# Fitting a minibinder to a DUF3151 domain-containing protein

How can a small protein cover a surface where oily side chains lie beside charged ones? Burying hydrocarbon is generally favorable, but burying a charge without a partner is costly. This mostly helical site on a DUF3151 domain-containing protein poses that problem to a 63-residue minibinder.

Target sequence: MSGENLLDPEPNLLPDEPAFSAALARYAHPGAVEFAALAATHPRSPLAWALLADSVWGIDAALPSYAYARVGYHRGLDLLRSVGWRGQGPIPWRHGPNRGFLLSLYALRRAAESIGETEEVERLTQFLEQADPLAIGEIERYHEDALPPTAAIVILGAD

Starting binder: MFDDFSRDDLIEILRYLLPLYERFKKRAKSGGDPKDKEIAKELFEAIMELIEEILEEDEEEER

Structure prediction before any mutation:
Amino acid sequence: MSGENLLDPEPNLLPDEPAFSAALARYAHPGAVEFAALAATHPRSPLAWALLADSVWGIDAALPSYAYARVGYHRGLDLLRSVGWRGQGPIPWRHGPNRGFLLSLYALRRAAESIGETEEVERLTQFLEQADPLAIGEIERYHEDALPPTAAIVILGAD
Amino acid sequence: MFDDFSRDDLIEILRYLLPLYERFKKRAKSGGDPKDKEIAKELFEAIMELIEEILEEDEEEER
Repeated sequence: MSGENLLDPEPNLLPDEPAFSAALARYAHPGAVEFAALAATHPRSPLAWALLADSVWGIDAALPSYAYARVGYHRGLDLLRSVGWRGQGPIPWRHGPNRGFLLSLYALRRAAESIGETEEVERLTQFLEQADPLAIGEIERYHEDALPPTAAIVILGAD
Repeated sequence: MFDDFSRDDLIEILRYLLPLYERFKKRAKSGGDPKDKEIAKELFEAIMELIEEILEEDEEEER
């Protein structure tokens, strides 16, 4: 890629997670129990933790969802650093393997908002917008249109 | 709630919840919003559950 403009950094593209995709596909209707097992056996997958955070959201209260989303966020940071990210460049939602990190960030923001952590919500909103200005809208449309979280199997790199 | 996770994952979760608990405990004392007291209680209960799970794993490691 030709870098003709210094204000136009290269996008960050996380690797596929084929082992997690295969493990997830073995469940027809995974719920919170199955997602916990998936996260425990794939602890470096941001998507595994994001799906777990989603699955417990609104059932068990915001705090377990916050904790799981925070783990997914940090695992996503680990992966981003491994591909050279140092806090710069977009992390586009259209690249399927990035969605686990973005979903973790969104879930963390959602939980922070529910407990009145206003400064945290502001920071996470700014981060999401810097990563991809369309990400919040895409995630919210995804949640409105998707079947229950147990049916969201196709997110991981399938589209 | 936390049954399936490794000791390292449990400790990481605890490290994220402890500062949150301290913040809401402080808010509950100074702010008077009853929601802050409720959140602090929920945080305390989650933290105690985590500690119990970590200690159970430590006991399984001993002779």

Every structure and outcome here is a computed prediction, not a laboratory measurement. Each candidate makes replacements in the baseline, the best binder so far, and is judged against it.

## Y to D at position 16

Could you tell me whether this replacement is likely to hurt the interaction?

Result: Yes, it likely hurts badly. In the binder's first helix, Y16 rests against target R70, V71 and H74. With aspartate, the binder cannot be placed reliably. A short carboxylate probably cannot replace the ring's broad surface, even near an arginine.

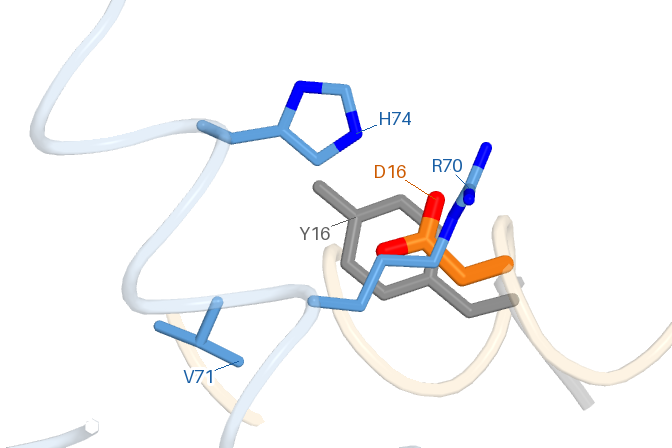
Y to D at position 16, with the old side chain gray, the new orange, and target R70, V71 and H74 blue. Each close-up shows one of several predicted models, with close polar atoms joined by dashes; the text counts only contacts that most of the models share.

## A to L at position 46

Would leucine here make the binder better?

Result: Probably, yes, and by a lot. In the second helix, A46 has no steady partner, whereas leucine reaches target L63 and P64. Binder L17 also gains contact with target A67. The longer side chain plausibly covers a hydrophobic patch beyond alanine's reach. This candidate becomes the baseline.

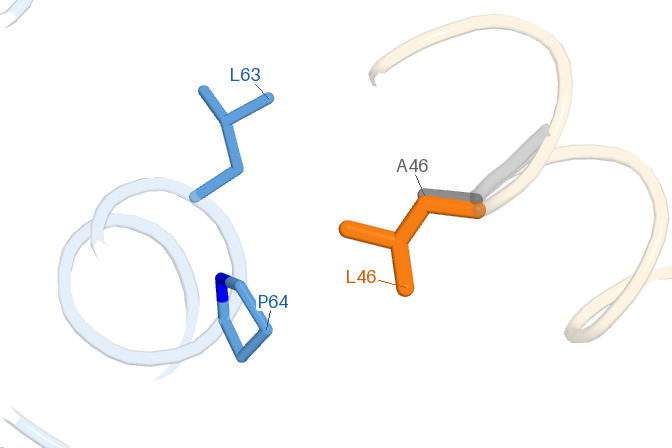
A to L at position 46, with target L63 and P64.

## E to S at position 12, L to T at 20, R to S at 27

How would you rate these replacements: helpful, harmful or neutral?

Result: Severely harmful, by prediction. In the baseline, E12 and R27 form salt bridges with target R75 and E117 respectively, while L20 nestles against target Y66, I115 and E117. No convincing complex emerges afterward. Losing leucine's hydrophobic bulk may matter, but its effect is not isolated.

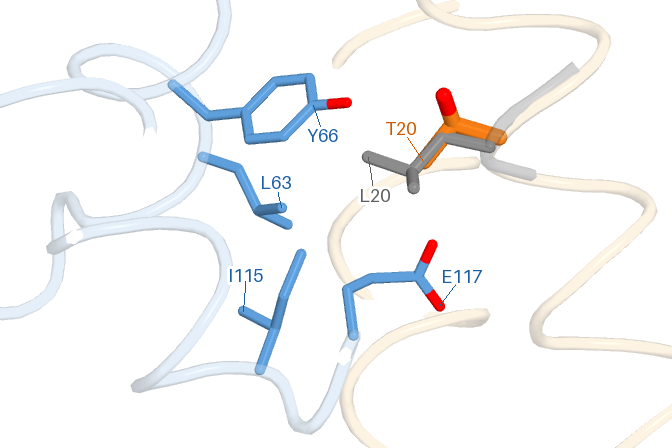
L to T at position 20, overlaid on the baseline pose, with target Y66, I115 and E117.

## E to H at position 12

Is histidine here likely to hurt the interaction?

Result: No, it probably stays the same. The salt bridge to target R75 gives way to a glancing contact, suggesting that this charge pair contributes little. The baseline keeps E12.

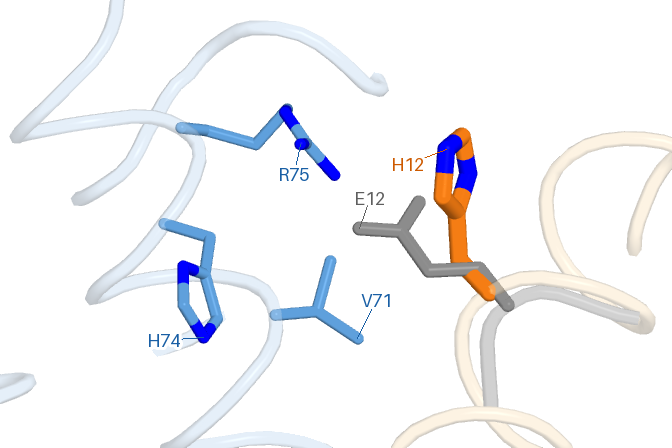
E to H at position 12, with target V71, H74 and R75.

## E to Q at position 12, F to W at 24, E to F at 42

Would this combination improve the binder?

Result: Probably not; it looks far worse. Beforehand, E12 pairs with target R75, F24 lies against target I115 and E117, and E42 grazes target L63. The candidate's placement is uncertain. Either larger ring might crowd the interface.

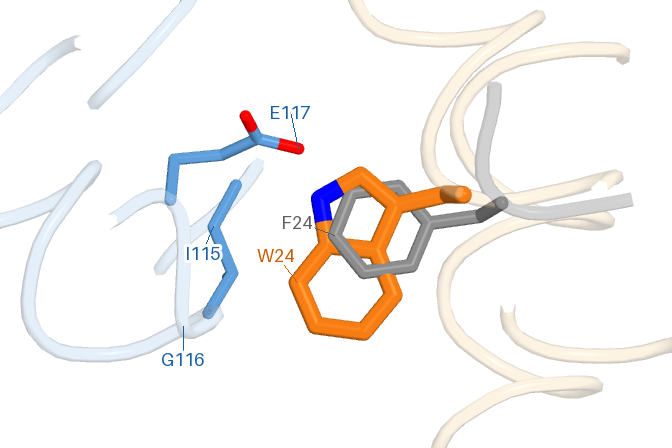
F to W at position 24, with target I115, G116 and E117.

## F to W at position 2, R to K at 27, L to N at 46

Does this set help, hurt or do neither?

Result: It is predicted to hurt. In the binder's opening loop, W2 keeps phenylalanine's contact with target Y68 and adds P64. K27 preserves the salt bridge to target E117. N46, however, only skims target L63 and P64, making the loss of leucine's packing the likeliest cause.

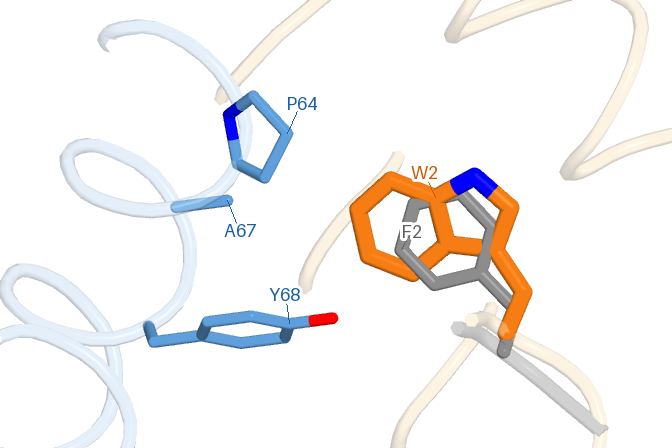
F to W at position 2, with target P64, A67 and Y68.

## L to A at position 17, E to L at 42, L to R at 43

Could you say whether these replacements are likely to hurt?

Result: Yes, they likely hurt greatly. Baseline L17 meets target A67, while L43 presses on target L63 and E42 brushes it. The candidate finds no dependable position. Shrinking residue 17 or putting a charge beside the target's leucine could each contribute.

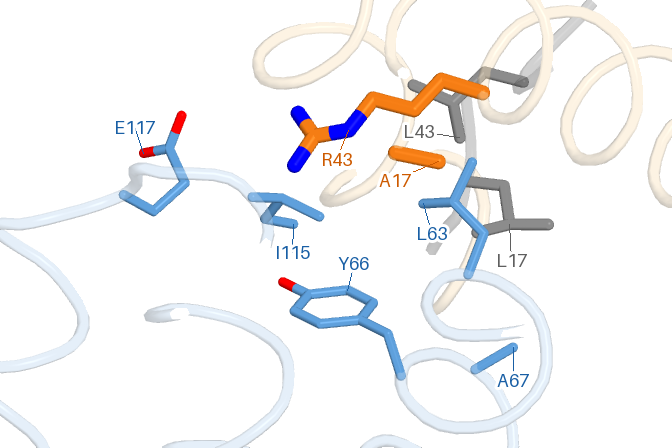
L to R at position 43 and L to A at 17, with target L63, Y66 and A67.

## D to G at position 4

Would glycine here make a better binder?

Result: Probably not; it looks unchanged. Loop residue D4 only grazes target V33, A36, A37 and A40, and glycine grazes just A40. There seems little to lose, and contacts gained elsewhere, including binder F5 with target A39, bring no net benefit. D4 stays.

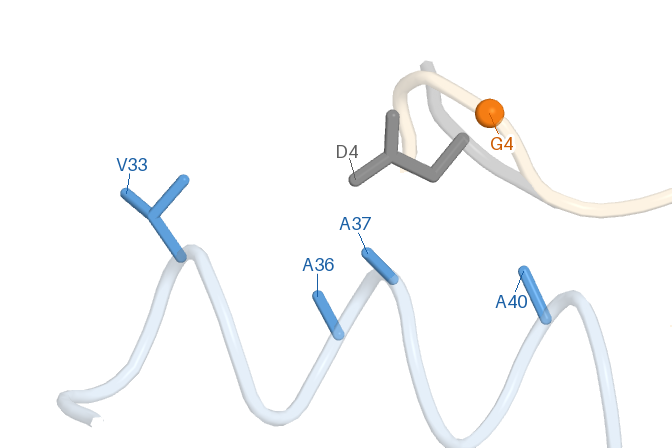
D to G at position 4, with target V33, A36, A37 and A40.

## M to I at position 1, D to I at 9, E to Q at 42

Your rating: helps, hurts or neutral?

Result: Helps, as modelled. I1 keeps methionine's backbone hydrogen bond to target Y68 and adds packing against P64. I9, like aspartate, lies against target W49, and residue 42 still just brushes target L63. Binder I13 gains target V71, while binder L17 loses target A67.

Isoleucine may suit tryptophan's nonpolar ring better than a carboxylate does, although no single replacement can take the credit. All three enter the baseline.

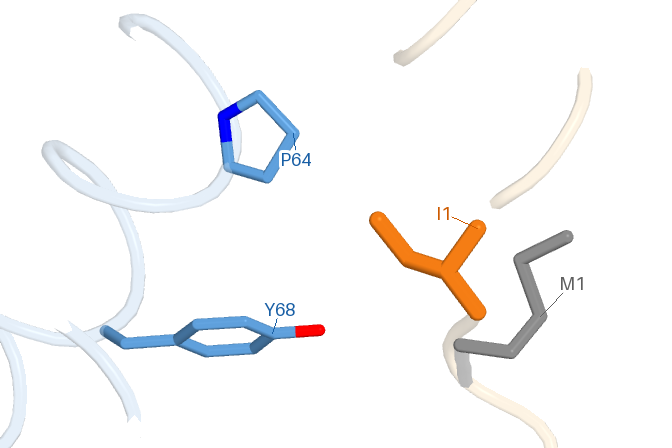
M to I at position 1, with target P64 and Y68.

## D to E at position 4, L to F at 20, K to H at 35

Should we expect this combination to hurt?

Result: Yes, it likely does. E4 firms up a faint contact with target A36, and F20 retains leucine's partners. H35 leans on target I115 and bonds to its backbone instead of that of S114. Binder I1 shifts its packing from target P64 to Y68. These contacts do not clearly explain the decline.

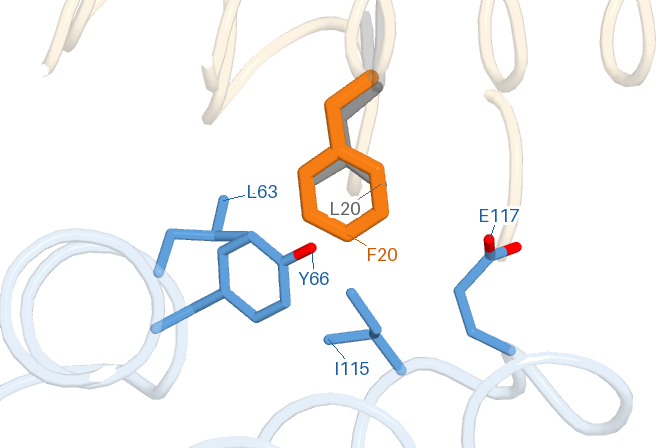
L to F at position 20, with target Y66, I115 and E117.

## L to T at position 43

Would threonine here improve the binder?

Result: Probably not; it looks about the same. Threonine scarcely reaches target L63, which leucine covers. Binder I13 moves from target V71 to Y68, and binder R27 trades its salt bridge for a hydrogen bond to the backbone of target G116. These shifts may compensate, or L43 may matter little. The baseline stands.

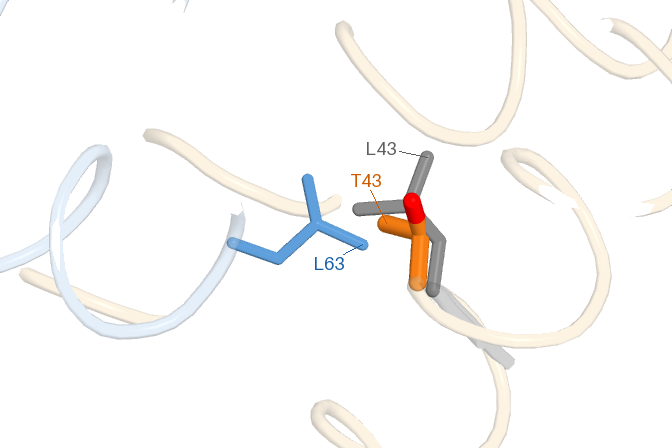
L to T at position 43, with target L63.

## R to S at position 7

Is serine here helpful, harmful or neutral?

Result: Neutral, in the prediction. Neither side chain at this first-helix position engages the target steadily, which probably explains the indifference. Binder F5 exchanges target L52 for A39. R7 remains.

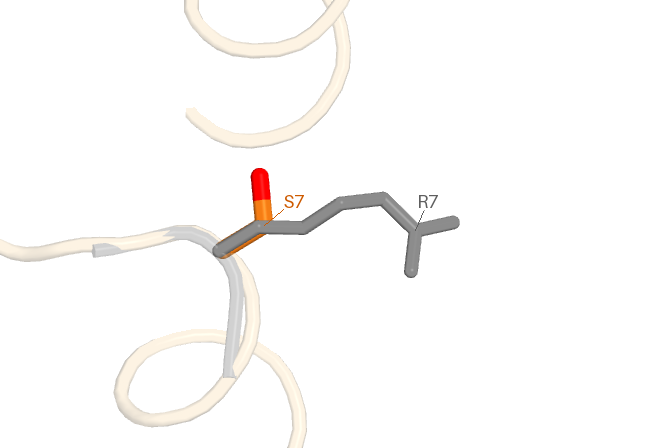
R to S at position 7, with no target residue close enough to draw.

## F to L at position 24

Can you tell me whether leucine here is likely to hurt?

Result: No, the interaction probably holds steady. Close packing against target I115 and E117 becomes marginal, but binder L17, R27 and I39 pick up target A67, G116 and L63 respectively, perhaps offsetting the loss. The baseline retains F24.

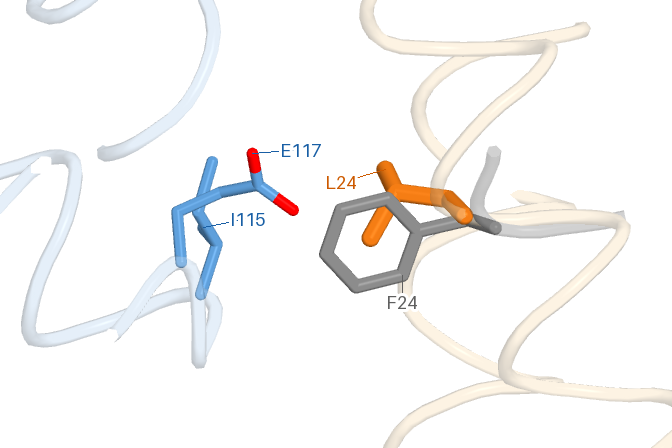
F to L at position 24, with target I115 and E117.

## E to A at position 12, K to N at 35, Q to F at 42

Would these replacements make the binder better?

Result: Probably not; it looks much worse. Baseline E12 pairs with target R75, K35 bonds to the backbone of target S114, and Q42 skims target L63. The candidate has no trustworthy arrangement on the target. Both candidates carrying F42 fare badly, which casts suspicion on it, though both also replace E12 and a third residue.

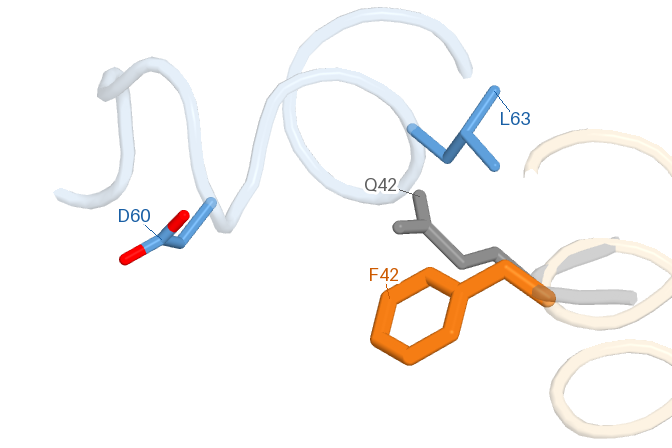
Q to F at position 42, overlaid on the baseline pose, with target D60 and L63.

## K to R at position 35, E to A at 45, E to N at 53

How do you rate this set: helps, hurts or neutral?

Result: Neutral, as computed. Arginine, another positively charged donor, keeps lysine's hydrogen bond to the backbone of target S114. Positions 45 and 53 lack steady partners before and after. Binder R27 gains a hydrogen bond to the backbone of target G116, without evident benefit. Nothing is carried forward.

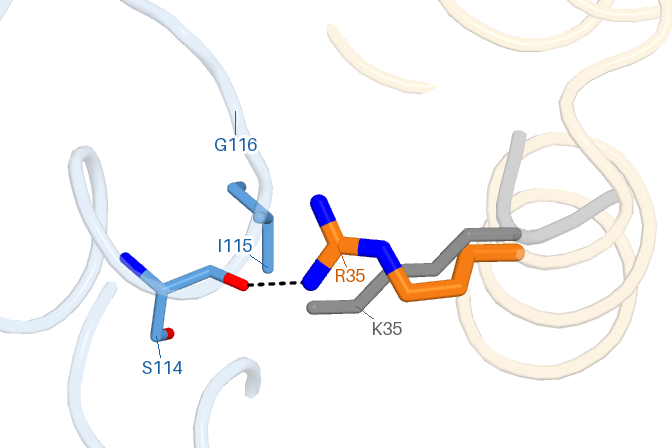
K to R at position 35, with target S114, I115 and G116.

## F to L at position 2

Is this replacement likely to weaken the interaction?

Result: No, it probably stays much the same. Leucine loses most of the ring's contact with target Y68. Binder I1 gives up target P64 and its bond to Y68 for target A32 and A36, while binder I13 reaches Y68. The loop appears able to adjust. F2 stays.

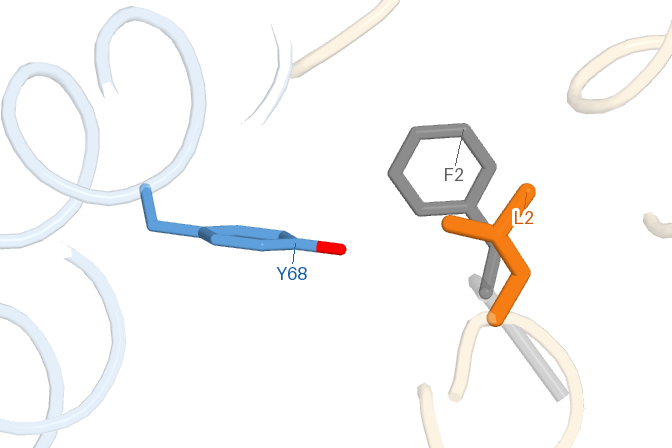
F to L at position 2, with target Y68.

## I to K at position 9, Y to F at 16, L to D at 46

Would this combination give a better binder?

Result: Probably not; it looks far worse. Baseline I9 covers target W49, Y16 meets target R70 and V71, and L46 covers target L63 and P64. No reliable complex is predicted afterward. Two new charges facing nonpolar patches are plausible causes, though losing tyrosine's hydroxyl may also matter.

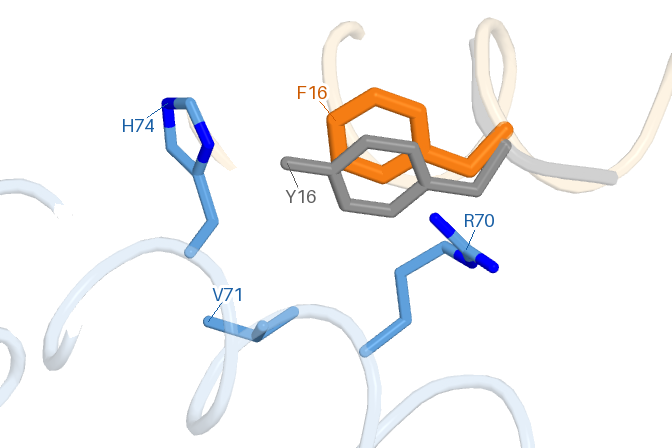
Y to F at position 16, overlaid on the baseline pose, with target R70, V71 and H74.

## What this target wants

The best design combines M to I at position 1, D to I at 9, E to Q at 42 and A to L at 46. It is predicted to be far better than the start, with a confidently modelled interface.

Final binder: IFDDFSRDILIEILRYLLPLYERFKKRAKSGGDPKDKEIAKQLFELIMELIEEILEEDEEEER

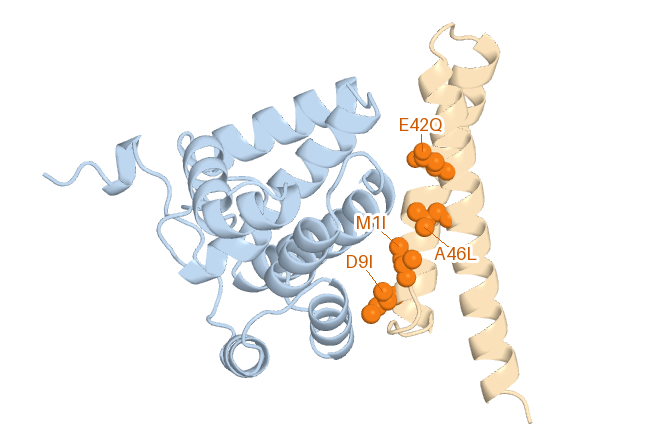
The final complex, with the target pale blue, the binder pale orange and side chains that differ from the start as orange spheres.

The predictions favor broad hydrophobic coverage, most clearly leucine at position 46 against target L63 and P64, and tyrosine at 16 against target R70 and V71. Isoleucines at 1 and 9 and leucine at 20 have support only from combined replacements. Binder F5, I13 and I39 add nonpolar contacts but are untested.

Among the polar contacts, binder R23 and R27 pair with target E117, and either lysine or arginine at 35 reaches the target backbone. The salt bridge from position 12 appears dispensable, and positions 2, 4, 7, 24 and 43 each tolerate a smaller side chain.

The predictions argue against aspartate at 16 and, less directly, against phenylalanine at 42, polar residues at 46, and positive charges at 9 or 43, where the target offers a nonpolar surface.